The surface in question on the target, a dUTP diphosphatase from Coriobacteriia, was a patch of β-strands and adjoining loops. It offered a binder a stretch rich in proline and valine, a tryptophan, and several polar and charged side chains.

Target sequence: MREVTVRTVCAEDRVPVYKHDGDAGADMRADVPGPVTIMPGESAWVGTGVRLEVPEGHVGLQFPRSGLGCVHGICLANGVGVIDSGYRGEVRAKLLNLGAEPFTVNPGDRVCQLVVVPFVRLAFERVGELGGTDRGDGGYGSTGVR

Starting minibinder, 76 residues: GKELYLPVDKDVYVEDDGKEYEFDVSAYINEKGEVKQISAEGEDFDKYKDEILEILKSFDYEEVKERLKELKKKLN

Predicted complex (target, then binder):
């Protein structure tokens, strides 16, 4: 179990939190002045009050919380938020209400979760065709020497 | 009970030293049509926050106030 310290700027009660041991996502809370209501079919940016340093070679991913999506029809408008290691602005969640009822976000409500993962950067080599595989898209009789 | 808010998204432009800066801002509007808090992308936001707030206060929020009145009726 590897732990990496992430420098974080926020109010004490806005520090992202892992709810259970073994959770991959840390919950982030709404930093809003009071109840914010999102009407059906509309979206709104909800700030978290958090700025953080995603480590080099890693990416921060914002995921919806299953309770919001499964129970209230609330998703992230961009599906998954991508936080590059160079980003130093406030982490915000753009919540989209796909439900039939108004949805209200109160100060401190958990609005998304943050997962930080390492990634590989690709160098794309353009080619005319791709190689075959041993699983055999090929003709069977033409290569039967094995 | 509690004062309700609606977010409004705005593109805000700030001119500084002959250059124009663009911000994607979310403004939280209360039942009186007042801008109570703003949120935006980017570290440059902190530098221009007060000017952005002044620009946001210059907009007309009567439609937002009407929407909040209707919402409050539905929730109460």
């Amino acid at each position: 179990m590897r732990e990496v310290t992430v420098r974080t700027v926020c109010a004490e009660d806005r520090v992202p939190v892992y709810k259970h041991d073994g959770d991959a996502g840390a919950d982030m809370r709404a930093d809003v002045p009071g109840p914010v209501t999102i009407m059906p079919g509309e979206s709104a940016w909800v700030g978290t009050g958090v700025r953080l340093e995603v480590p080099e070679g890693h990416v921060g991913l914002q995921f919806p919380r299953s309770g919001l999506g499964c129970v209230h029809g609330i998703c992230l408008a961009n599906g998954v938020g991508v936080i590059d290691s160079g980003y130093r602005g406030e982490v915000r969640a753009k919540l989209l209400n796909l439900g039939a009822e108004p949805f209200t976000v109160n100060p401190g409500d958990r609005v998304c979760q943050l997962v930080v993962v390492p990634f590989v950067r690709l160098a794309f080599e353009r080619v005319g065709e791709l190689g075959g595989t041993d699983r055999g898209d090929g003709g069977y009789g033409s290569t039967g020497v094995r | 009970g509690k004062e309700l808010y609606l977010p409004v998204d705005k593109d805000v432009y700030v001119e500084d030293d002959g250059k124009e800066y663009e911000f994607d801002v979310s403004a939280y509007i209360n039942e009186k049509g007042e801008v109570k808090q703003i949120s935006a992308e980017g570290e440059d936001f902190d530098k221009y926050k007060d000017e952005i707030l002044e620009i946001l206060k210059s907009f007309d929020y009567e439609e937002v106030k009407e929407r909040l009145k209707e919402l409050k009726k539905k929730l109460n």

All structures and outcomes were computed rather than measured, with the effect of each substitution inferred from the predicted interface.

Trial 1 made S26N in the binder's second strand. The starting design had no reliable placement on the target, so Ser26 had no assignable contacts. The predicted effect of S26N on binding was neutral. The variant also failed to settle into a pose, and the starting design remained the running best.

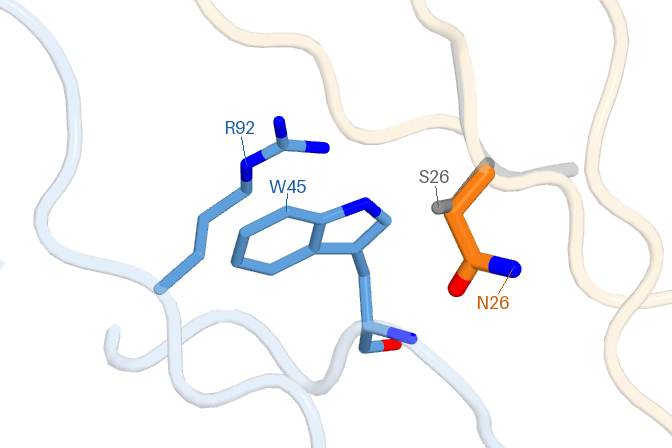
S26N is shown near target Trp45 and Arg92, with the old side chain in gray, the new one in orange and target residues in blue. Here and below, any dashes link polar atoms that lie close in one sampled model; a bond that most other predictions lack is treated as absent in the text.

Trial 2 made D9N in the first strand, where Asp9 likewise had no defined partners. Carrying D9N, the design was predicted to bind far more strongly than the running best. Asn9 hydrogen-bonded to both the backbone and the side chain of target Ser43. An amide can donate hydrogen bonds where a carboxylate only accepts them, which may have helped fix the pose. D9N was carried forward.

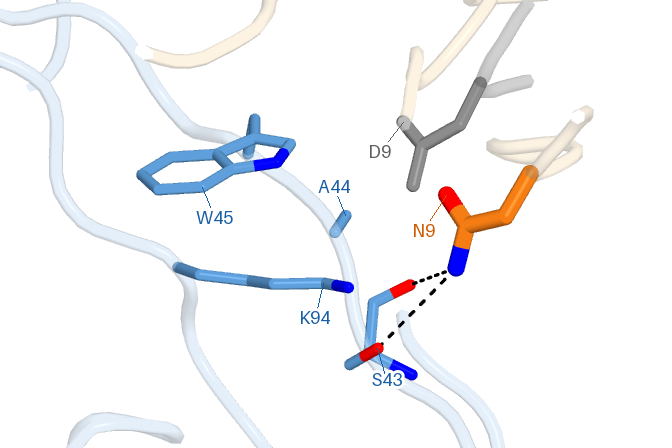
D9N is shown with target Ser43, Ala44, Trp45 and Lys94.

Trial 3 made G1I/L71Y. Binder Gly1 had no lasting contact, while Leu71, in the second helix, rested against target Thr37, Met39 and Pro102. Built from the running best, this variant was modelled as much the weaker binder. Ile1 stayed free, and Tyr71 gave up target Pro102 while hydrogen-bonding to Glu42. The pose shifted, and despite new contacts elsewhere, binder Tyr5 lost its backbone pairing with target Thr37. The larger ring may have displaced the binder, though neither substitution was tested alone.

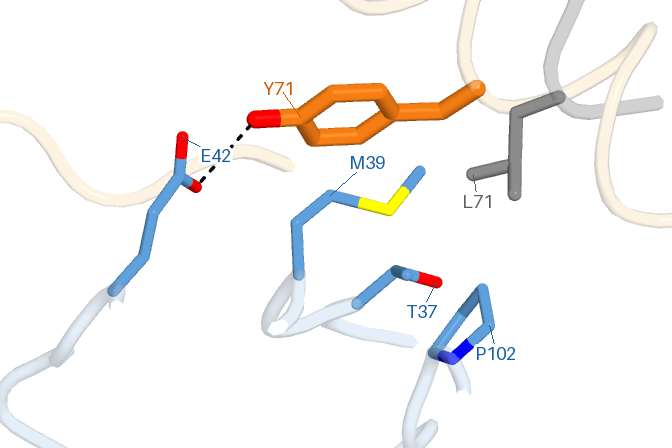
L71Y is shown with target Thr37, Met39, Glu42 and Pro102.

Trial 4 made N9Q, lengthening the amide that bonded to target Ser43. The computed effect on binding was strongly negative. Gln9 only grazed target Trp45, the Ser43 bonds were gone, and binder Asp24 lost its salt bridge to target Lys94. The site apparently required the reach of asparagine as well as its chemistry.

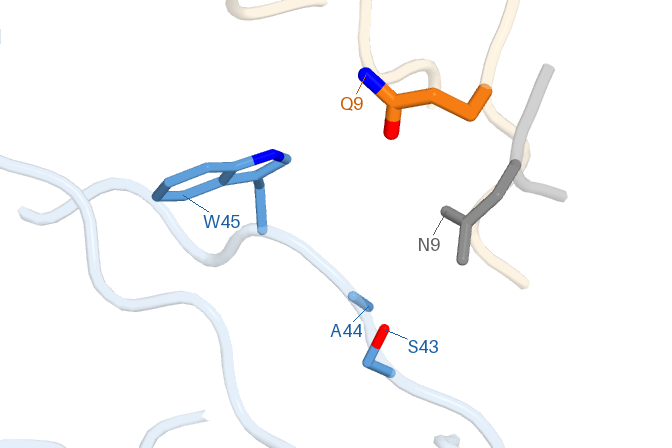
N9Q is shown with target Ser43, Ala44 and Trp45.

Trial 5 made K36E in the third strand, where Lys36 had no consistent partner. With K36E, predicted binding was about that of the running best. Glu36 leaned on target Pro33, a contact that seemed to add little, and the substitution was not kept.

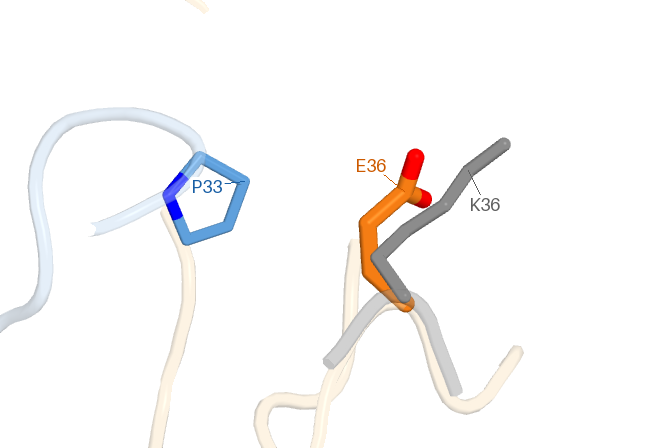
K36E is shown with target Pro33.

Trial 6 made S39T/E43I. Third-strand Ser39 lay against target Trp45, and first-helix Glu43 touched target Tyr87 and hydrogen-bonded to the Arg88 backbone. The variant was predicted to be a far weaker binder than the running best. Thr39 met target Arg92 instead, Ile43 held no stable contact, and binder Asn9 and Asp24 lost polar interactions. Either branching at position 39 or loss of the glutamate could have been responsible.

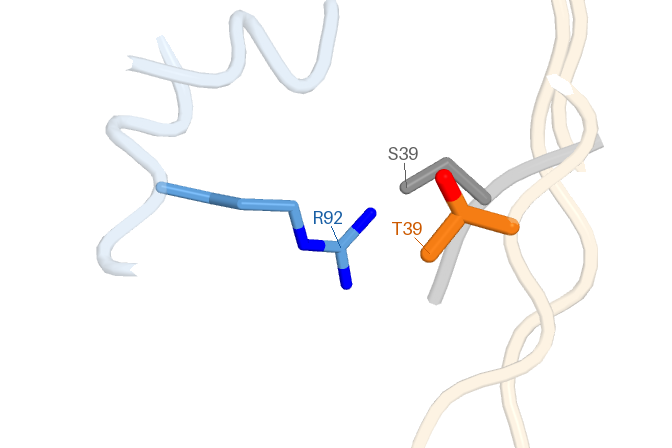
S39T is shown with target Arg92, with the old binder laid onto the new pose.

Trial 7 made Y5R in the first strand. Tyr5 covered target Pro33, Gly34, Pro35 and Val36, and paired backbone to backbone with Pro35 and Thr37. The effect of Y5R on modelled binding was large and negative. Arg5 kept the pairing but lost the packing, and binder Leu4 and Tyr28 also lost nonpolar contacts. A flexible, charged chain was probably a poor replacement for a flat ring against prolines.

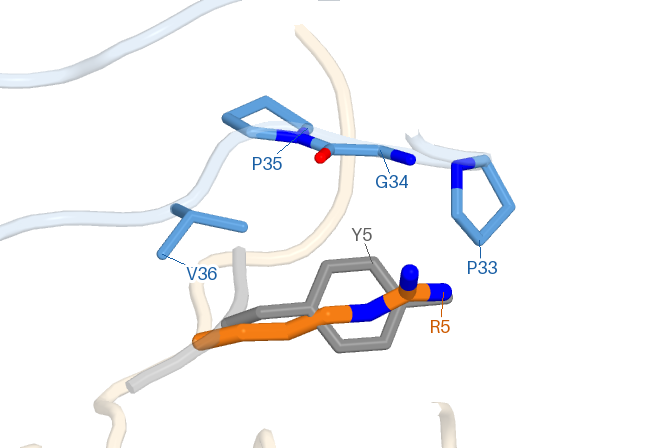
Y5R is shown with target Pro33, Gly34, Pro35 and Val36.

Trial 8 made Y28F in the second strand. Tyr28 touched target Val32, Pro33 and Val36 and hydrogen-bonded to the Trp45 backbone. Carrying Y28F, the design was expected to bind more strongly than the running best. Phe28 retained the Pro33 and Val36 contacts, and binder Ser39 now bonded to the target Trp45 backbone. Removing the hydroxyl may have let the serine take over that role while the ring stayed on nonpolar surface. Y28F joined D9N.

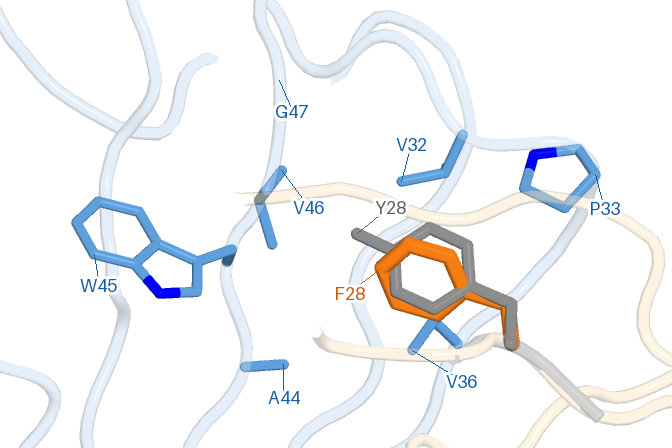
Y28F is shown with target residues including Val32, Pro33, Val36 and Trp45.

Trial 9 made Y5T, replacing the ring that lay across target Pro33 through Val36. Derived from the new running best, this variant was the weaker binder in the prediction. Thr5 preserved the backbone pairing and added a hydrogen bond to the target Pro35 backbone, but lost the packing. As with arginine, polar bonding did not appear to make up for the ring.

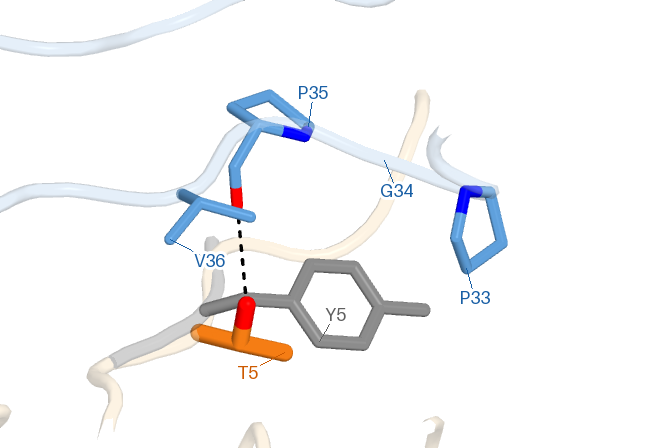
Y5T is shown with target Pro33, Gly34, Pro35 and Val36.

Trial 10 made K36E/E51R. Binder Lys36 now brushed target Pro33, and Glu51, in the first helix, had no persistent contact. The pair had a neutral effect on predicted binding. Glu36 again settled against Pro33 and Arg51 found no partner, suggesting that charge mattered little at these positions. Neither was kept.

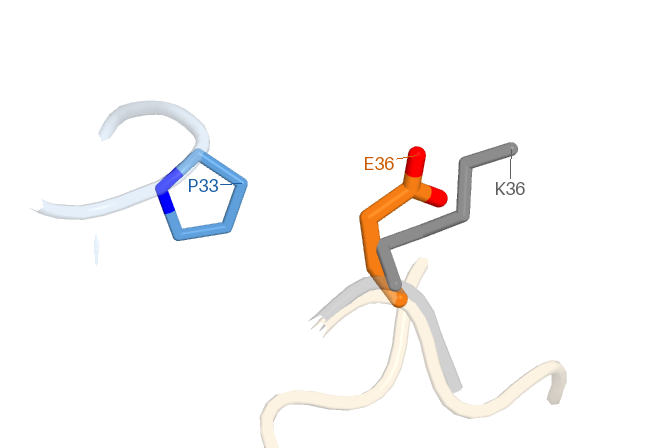
K36E is shown beside target Pro33.

Trial 11 made D24E in the second strand. Asp24 hydrogen-bonded to target Trp45 through its backbone and side chain, and formed a salt bridge with Lys94. Carrying D24E, the design was computed to bind about as well as the running best. Glu24 lost the Trp45 bonds but kept the salt bridge, hinting that the charge pair was the more important interaction. Asp24 stayed.

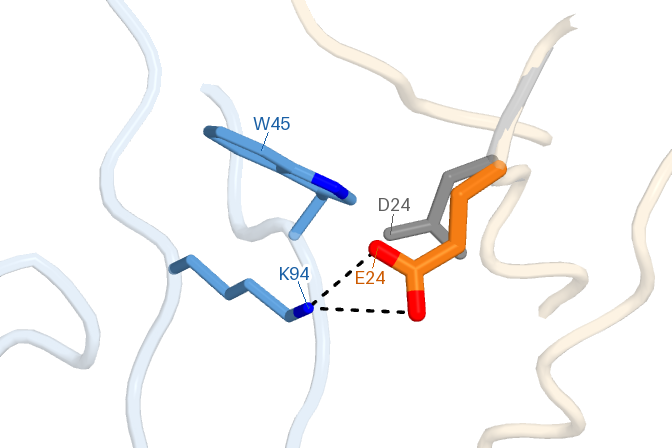
D24E is shown with target Trp45 and Lys94.

Trial 12 made K2P/E41P, both in binder loops. Lys2 lay against target Pro35, and Glu41 against target Trp45. Compared with the running best, the variant was modelled as the stronger binder. Each proline kept its predecessor's partner, so the contacts did not explain the gain. Prolines can stiffen loops and sit well against other rings, but neither could be credited alone. Both were carried forward.

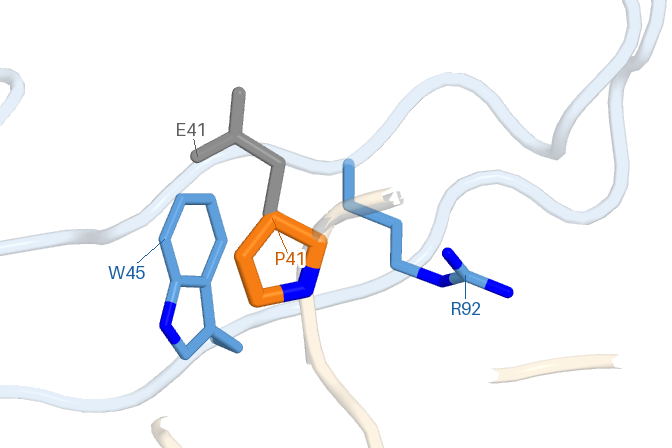
E41P is shown with target Trp45 and Arg92.

Trial 13 made K74H in the second helix, where Lys74 had no sustained contact with the target. The expected effect on binding was neutral. His74 was equally unengaged, which probably explained the result, and it was not kept.

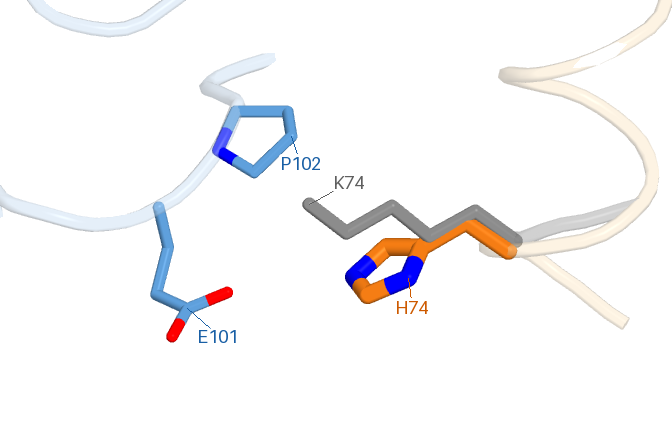
K74H is shown near target Glu101 and Pro102.

Trial 14 made P2L/D24W. Binder Pro2 rested on target Pro35, and Asp24 engaged target Trp45 and Lys94. With this pair, the design was predicted to bind far more weakly than the running best. Leu2 came away from the target, Trp24 kept only its backbone bond to Trp45, and binder Asn9 lost its bond to the target Ser43 side chain. The missing salt bridge was a plausible cause, though it could not be separated from the added bulk or the lost proline.

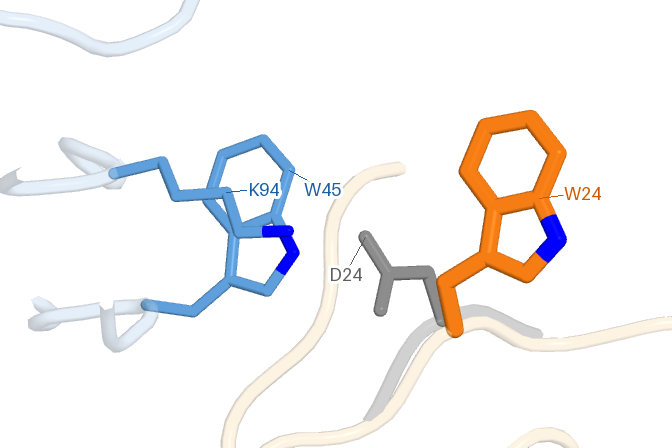
D24W is shown with target Trp45 and Lys94.

Trial 15 made D24M/G42H, changing the same aspartate and a loop glycine that lightly contacted target Tyr87 and Arg92. Built on the running best, the variant was computed to be the weaker binder. Met24 merely skimmed target Trp45, and His42 had no regular partner. Binder Ser39 gained a bond to target Arg92, but binder Glu43 let go of target Tyr87 and Arg88. Loss of the acid, a distorted loop, or both may have contributed.

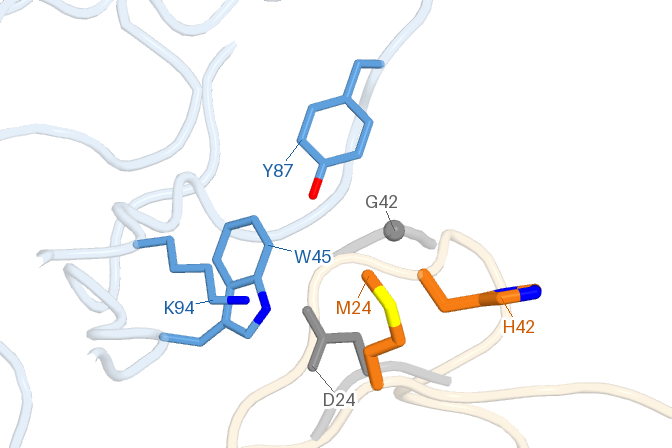
D24M/G42H is shown with target Trp45, Tyr87 and Lys94.

Trial 16 made K49R in the first helix, where Lys49 had no stable target contact. Its effect on predicted binding was neutral. Arg49 formed a salt bridge with target Glu90 but also approached target Arg92, so attraction and repulsion may have cancelled. It was not kept.

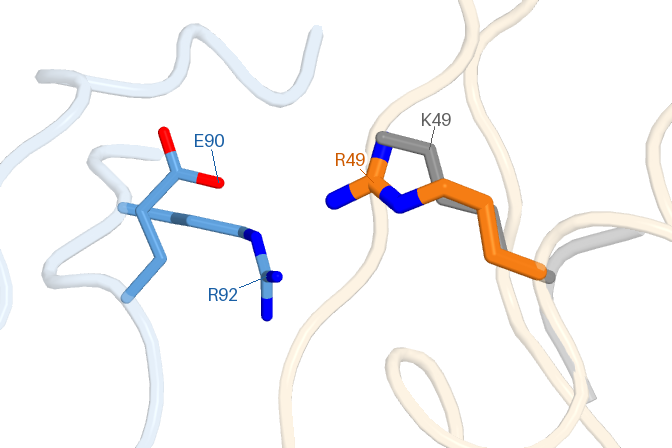
K49R is shown with target Glu90 and Arg92.

The best design overall came from trial 12 and carried K2P/D9N/Y28F/E41P. It had a confidently modelled interface and was predicted to bind far better than the start.

Final sequence: GPELYLPVNKDVYVEDDGKEYEFDVSAFINEKGEVKQISAPGEDFDKYKDEILEILKSFDYEEVKERLKELKKKLN

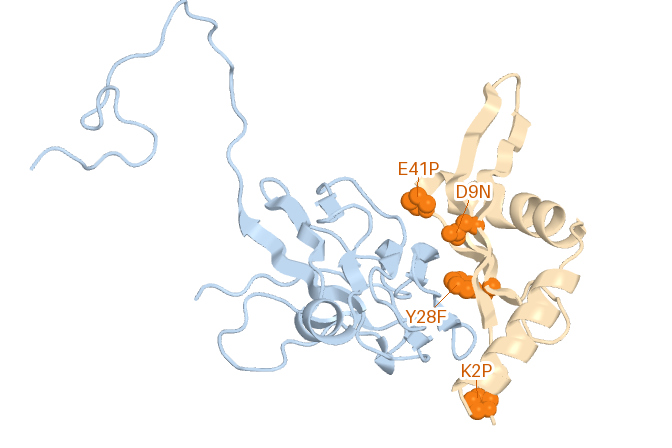
The whole final complex is shown with the target in pale blue, the binder in pale orange and the side chains that differ from the start as orange spheres.

Against this target, the predictions favored a binder strand paired with the backbone of target Pro35 and Thr37, with aromatic rings at binder positions 5 and 28 covering the proline and valine patch. Tyrosine suited position 5, and phenylalanine outdid tyrosine at 28. They also favored a short neutral amide, Asn9, facing target Ser43, and apparently an acid of either length at position 24 facing target Lys94. Loop prolines at 2 and 41, against target Pro35 and Trp45, helped when introduced together.

Further modelled support, not individually established, came from binder Ser26 and Ser39 at target Trp45, Glu43 at target Tyr87 and Arg88, and Leu71 at target Thr37 and Pro102. Binder Asp46 and Arg67 formed salt bridges with target Arg92 and Glu42, respectively.

The predictions argued against arginine or threonine at binder position 5, and aspartate or glutamine at 9. With less certainty, because the substitutions came in pairs, they disfavored large uncharged residues at 24, tyrosine at 71, and changes to binder Ser39, Gly42 or Glu43. The substitutions tried at 36, 49, 51 and 74 offered no predicted gain.